# Recognition of the HSR-9 BRCT domain by a minibinder

The target is the BRCT domain of the Caenorhabditis elegans protein HSR-9.

Target sequence: IGKNIFTGKVFMLTSANRSNSASVPSMFKKKNLMNFITQNGGIVTEQLNSFQERYSNYEPLLISDTYYRTHKYLAALARGVPCVNNTWLQACGEQGKCVDYTDYVL

The binder is a helical miniprotein of 93 residues.

Starting sequence: EDATLDQYAEIYPIFLEAVEKHGNKKERRDVGIVAGLLKKALDAKKKGKKPMSKKKAKKVKKFRKKAKGYSQLVRNFAIFAKAVLETLGLSNN

The site on the target comprises a loop bearing Y67, R69 and T70, a helix running through H71, L74, A75, L77, A78 and R79, and a following loop with G80, V81 and P82. The binder meets it with its N-terminal loop and helices 1 and 4. All mutations are in the binder, and each mutant is built on and compared with the running best. Structures and binding effects alike are computed rather than measured, and may be mistaken.

## Helix 1 and the target helix

The first mutation is A18N, at a helix 1 alanine that only grazes target A78. Predicted binding is stronger, and this mutant becomes the running best. The asparagine forms a hydrogen bond to the backbone of A78, and binder E86 gains packing against target Y67. Carbonyls near the end of a helix often lack partners, so an amide probably suits this spot.

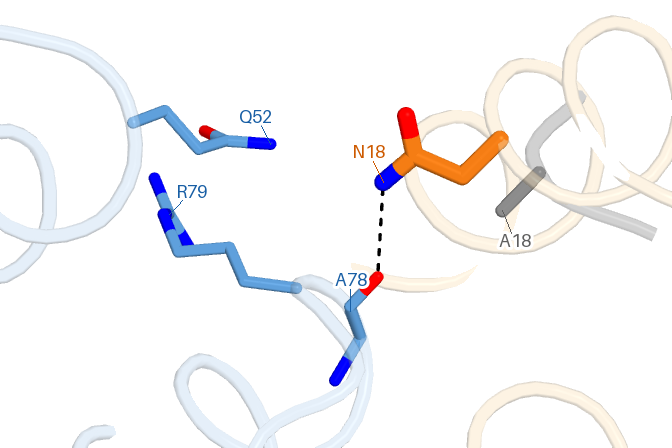
A18N near target Q52, A78 and R79, with the old side chain gray, the new one orange and target residues blue. Here and below, any dashes link polar atoms that lie close in one sampled model; the text follows the consensus of the predictions, so the two can differ.

Y8K replaces a tyrosine that rests on target L74. The mutant is predicted to bind worse and is set aside. Lysine still reaches L74, but binder A83 loses that contact, and both A83 and E86 lose hydrogen bonds to target Y67. Despite new contacts elsewhere, a flexible chain seems a poor substitute for the broad ring.

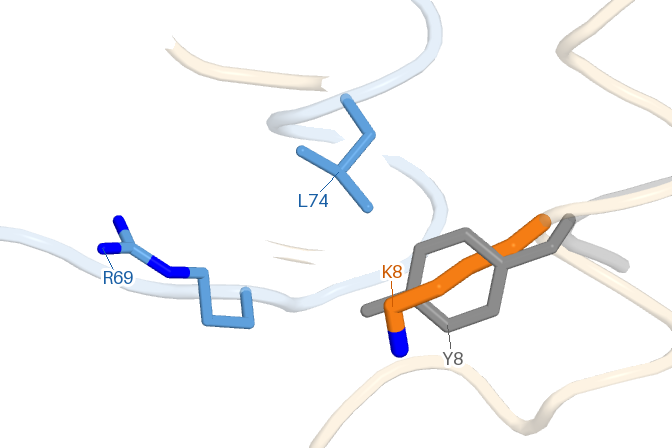
Y8K beside target R69 and L74.

## The end of the target helix and the flanking loops

F15N/Q72F changes a phenylalanine lying against target L77 and A78 and a glutamine touching target P82. By the model, this pair is much less likely to bind, and it is discarded. F72 adds target V105 to the P82 contact, but N15 keeps only A78. Uncovering the nonpolar L77 is a plausible cost, although the two effects cannot be separated here.

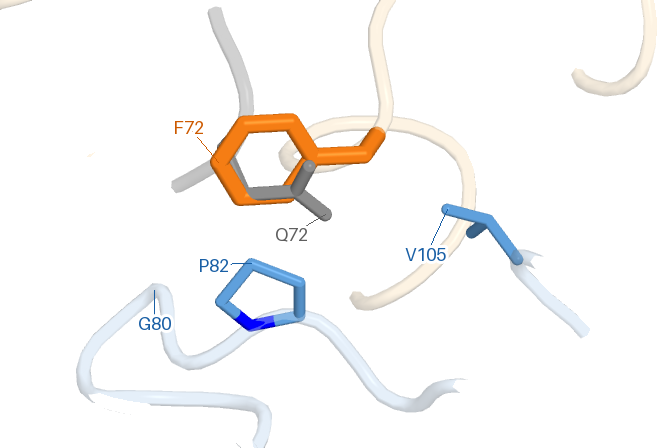
Q72F with target G80, P82 and V105.

In A3H/L73V/N76L, the original A3 shares a backbone hydrogen bond with target R69, and L73 skims target L77, A78 and G80. N76 packs against L77 and hydrogen-bonds to the backbone of target L77 and V81. Predicted binding is far weaker, so none is kept. The model finds no reliable placement for this binder. Leucine cannot make the hydrogen bonds of N76, which makes it a suspect, though only one of three.

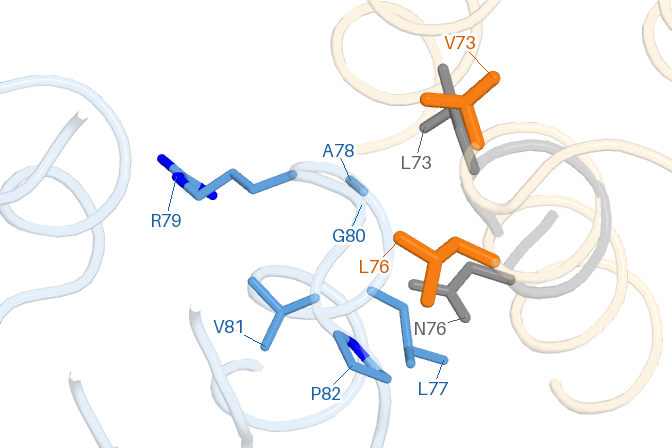
N76L and L73V, laid onto the earlier design's pose, near target L77, A78, G80 and V81.

D2P/A3G/N76R alters A3 and N76 again, along with D2, which forms a salt bridge with target R69. The combination is expected to hurt badly and is dropped. P2 and G3 make no lasting target contact, while R76 lies against target L77 and G80 without the backbone hydrogen bonds. Polar anchors vanish at both ends of the site, and either loss could be responsible.

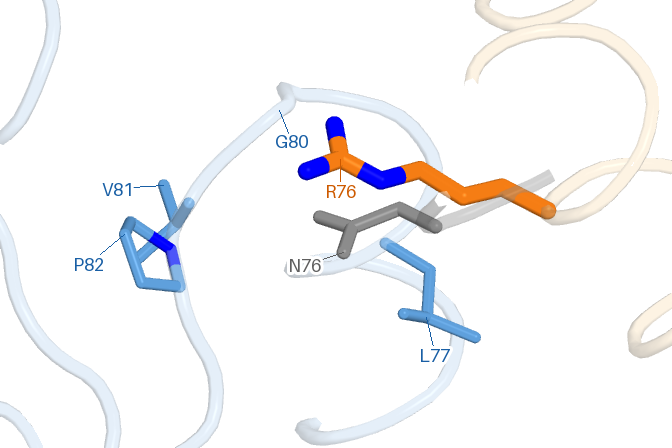
N76R with target L77, G80, V81 and P82.

## Around target H71

Q7K changes a glutamine that packs against target H71. This single mutant is predicted to bind far worse, and Q7 stays. The lysine leaves H71 and merely brushes target R69 and L74, while binder D2 and A3 lose their hold on R69. A positive charge so near that arginine may unsettle the whole N-terminal attachment.

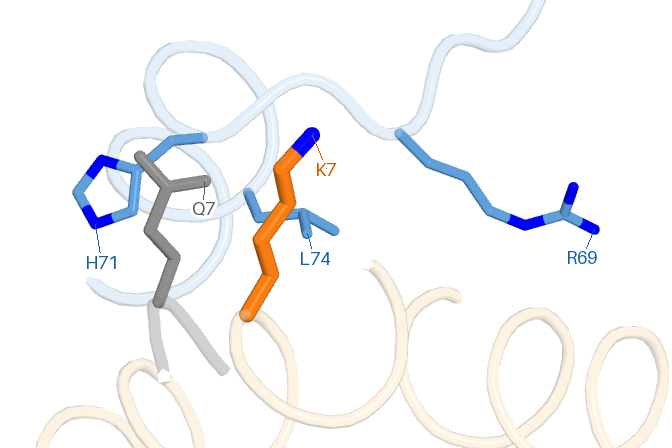
Q7K among target R69, H71 and L74.

E10L/I11E/F80M involves E10, in marginal contact with target H71; I11, set against target H71, L74 and A75; and F80, which touches L74. Predicted binding weakens sharply, and the mutant is rejected. E11 retains its neighbors and adds a hydrogen bond to H71 and a salt bridge with target R79. M80 still meets L74, but L10 has no stable contact and binder D2 releases target R69. The new polar bonds may not repay the cost of placing a carboxylate on a largely nonpolar patch, though the other mutations could contribute.

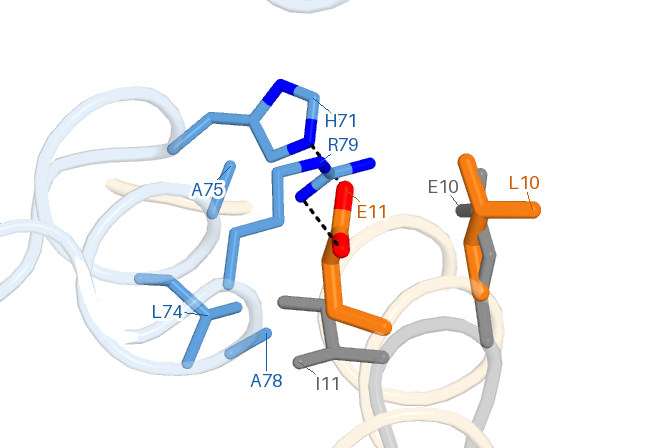
I11E and E10L with target H71, L74, A75, A78 and R79.

## The N-terminus and positions off the interface

E1Q/L16K/D30E changes E1, which just reaches target T70, and two residues with no persistent target contact. Together they are expected to help, and all three enter the running best. Q1 remains marginal, K16 and E30 stay off the target, and binder F80 loses its contact with target L74. The contacts do not explain the gain, and no single mutation can be credited.

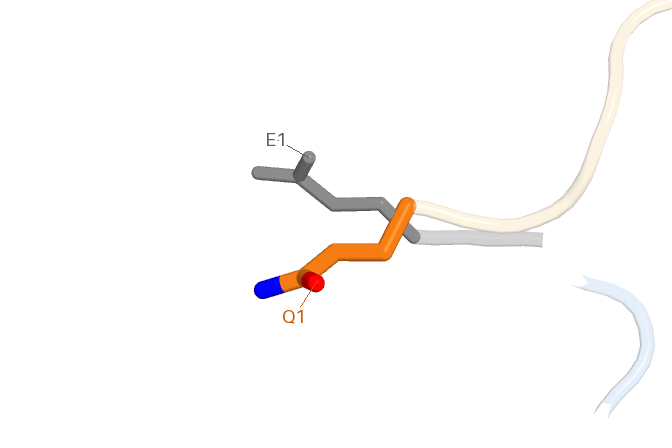
E1Q, with no target residue close enough to be drawn.

## The faces around target L77 and Y67

F15Y/N76L/A83I alters F15 and N76, both on target L77, together with A83, which packs against target R69 and L74 and hydrogen-bonds through its backbone to target Y67. The model makes this mutant far less likely to bind, and it goes no further. As with the earlier mutant containing N76L, no dependable pose emerges. The missing amide is again a candidate cause, but the added hydroxyl at 15 or bulk at 83 might also interfere.

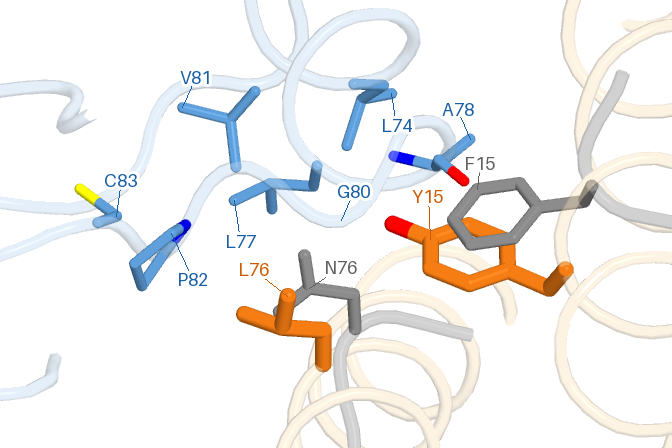
N76L and F15Y near target L74, L77, A78 and V81.

K58N/I79T pairs a helix 3 lysine that has no steady partner on the target with an isoleucine touching target Y67 and L77. Predicted binding is essentially unchanged, so the running best stands. N58 stays off the target, and T79 keeps both contacts, although binder A83 loses target L74. Threonine, branched like isoleucine, apparently supplies enough packing surface.

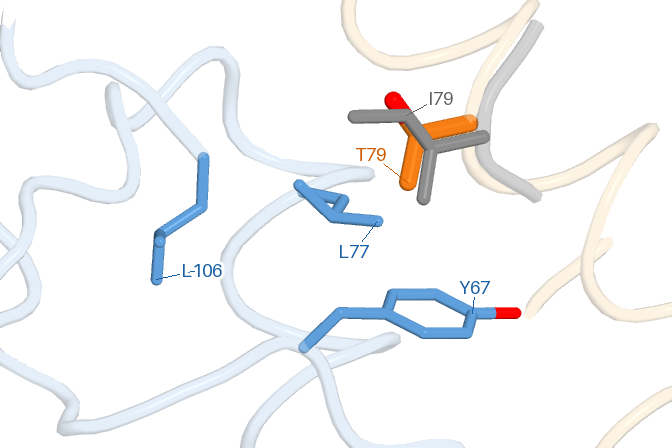
I79T with target Y67, L77 and L106.

E10W/Q72E/E86L changes E10, at the fringe of target H71, and Q72, on target P82. It also replaces E86, which packs against target Y67 and R69, with a hydrogen bond to the first and a salt bridge to the second. This mutant is predicted to bind much worse and is abandoned. W10 and E72 have no steady contacts, L86 keeps only packing on R69, and binder N76 loses both backbone hydrogen bonds. Removing the well-matched carboxylate at 86 probably accounts for part of the damage.

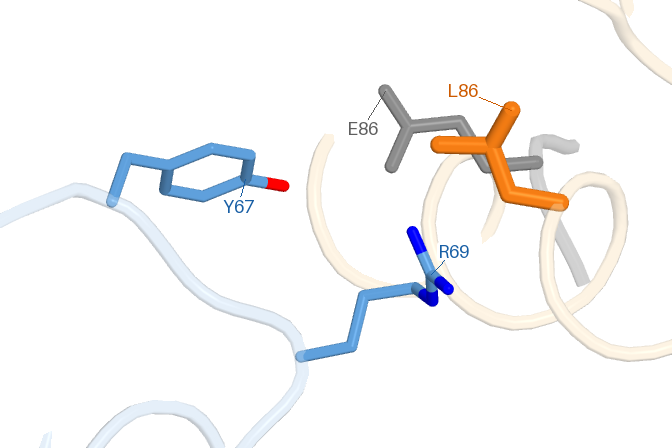
E86L beside target Y67 and R69.

## The contact with target L74

Y8H puts a smaller ring in place of the tyrosine on target L74. It is expected to hurt greatly, so tyrosine remains. Histidine scarcely reaches L74, and binder E86 loses its hydrogen bond to target Y67. Taken with Y8K, this suggests that the position needs both reach and a broad nonpolar face, since aromaticity alone does not suffice.

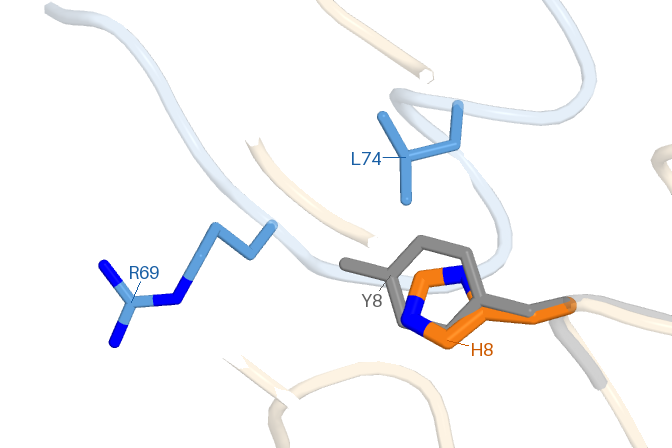
Y8H beside target R69 and L74.

## Helix 4 and the neighboring helix 1

I79T now appears alone, replacing the isoleucine on target Y67 and L77. The mutant is about as likely to bind as the running best, by the model, and is not adopted. Threonine preserves both contacts, supporting the inference that this position tolerates a smaller, more polar side chain.

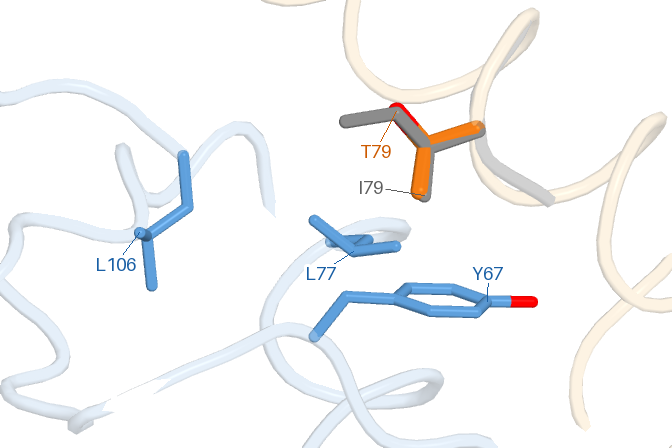
I79T as a single mutation, near target Y67, L77 and L106.

P13D/I79T combines that same replacement with a change to a helix 1 proline that makes no regular target contact. The pair is predicted to bind better and becomes the running best. D13 stays off the target, T79 keeps Y67 and L77, and binder L73 now packs against target G80. Because I79T alone is neutral, the gain points to P13D, at least in this pairing. Proline interrupts helical hydrogen bonding, so removing it may steady the helix that presents I11, I14 and F15 to the target.

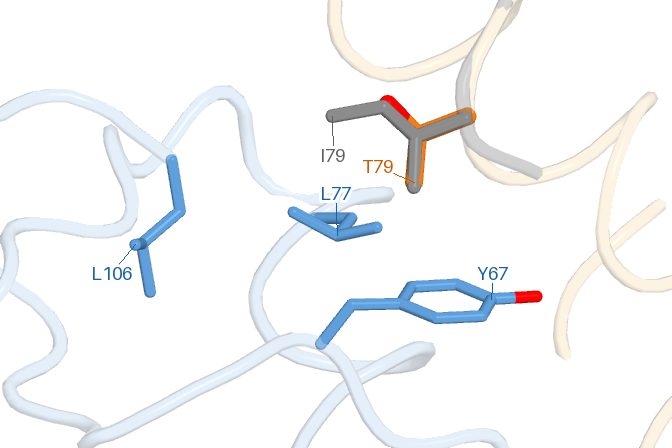
I79T within the double mutant, near target Y67, L77 and L106.

Q1E/A83R restores glutamate at the position grazing target T70 and replaces A83, which nestles against target Y67, R69 and L74. Predicted binding is much weaker, and neither mutation is retained. E1 remains peripheral. R83 packs against target Y68, Y73 and L74 and hydrogen-bonds to Y73, but it gives up Y67. Binder T79 and K82 also lose Y67, and E86 loses its hydrogen bond there. The long arginine probably disrupts a close fit that alanine permits.

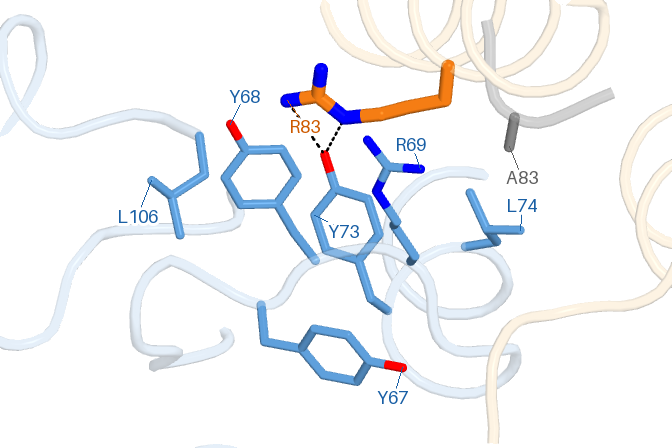
A83R among target Y67, Y68, R69, Y73 and L74.

F15L shrinks the side chain covering target L77 and A78. By the model, binding becomes far less likely, and phenylalanine is kept. Leucine touches only A78, as asparagine did, while binder L73 loses target G80 and binder A83 loses target L74. Hydrophobicity alone seems insufficient; the ring's reach to L77 probably matters.

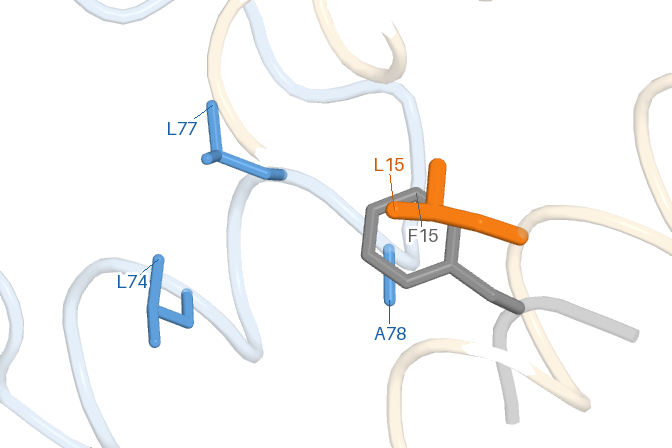
F15L with target L74, L77 and A78.

L73Q replaces the leucine now resting on target G80. The change is expected to hurt and is not carried forward. Glutamine makes only glancing contact with G80. Since glycine offers no side chain, a nonpolar group lying against its backbone is probably the better match.

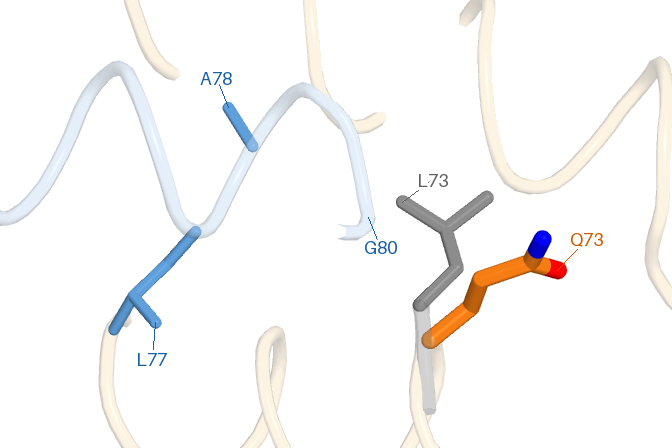
L73Q near target L77, A78 and G80.

## What the target asks of a binder

The best design overall carries E1Q/P13D/L16K/A18N/D30E/I79T. It is predicted to bind far better than the starting design, with a confidently modelled interface.

Final sequence: QDATLDQYAEIYDIFKENVEKHGNKKERREVGIVAGLLKKALDAKKKGKKPMSKKKAKKVKKFRKKAKGYSQLVRNFATFAKAVLETLGLSNN

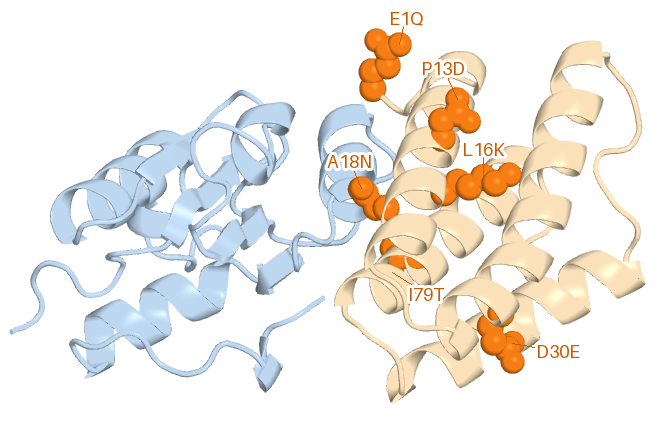
The final complex, with the target pale blue, the binder pale orange and side chains that differ from the start as orange spheres.

The predictions favor a nonpolar center with polar anchors on either side. Binder Y8, I11, I14 and F15 cover the target helix from H71 to A78, with large rings preferred at 8 and 15. Binder L73 covers target G80, and position 79 accepts isoleucine or threonine.

At one end, the amides of binder N18 and N76 bond to the target backbone at A78, L77 and V81. At the other, acidic binder D2 and E86 pair with target R69, while a small A83 sits close to target Y67 and neutral Q7 rests on target H71. The evidence for D2, I11, N76, A83 and E86 comes from combined mutations and is less certain.

The predictions argue against smaller side chains at binder positions 8 and 15, lysine at 7 or 8, glutamine at 73 and, more tentatively, charge at 11, bulk at 83 and proline at 13. New contacts are unlikely to be worthwhile if they come at the expense of the existing hold on target Y67, R69 and L77.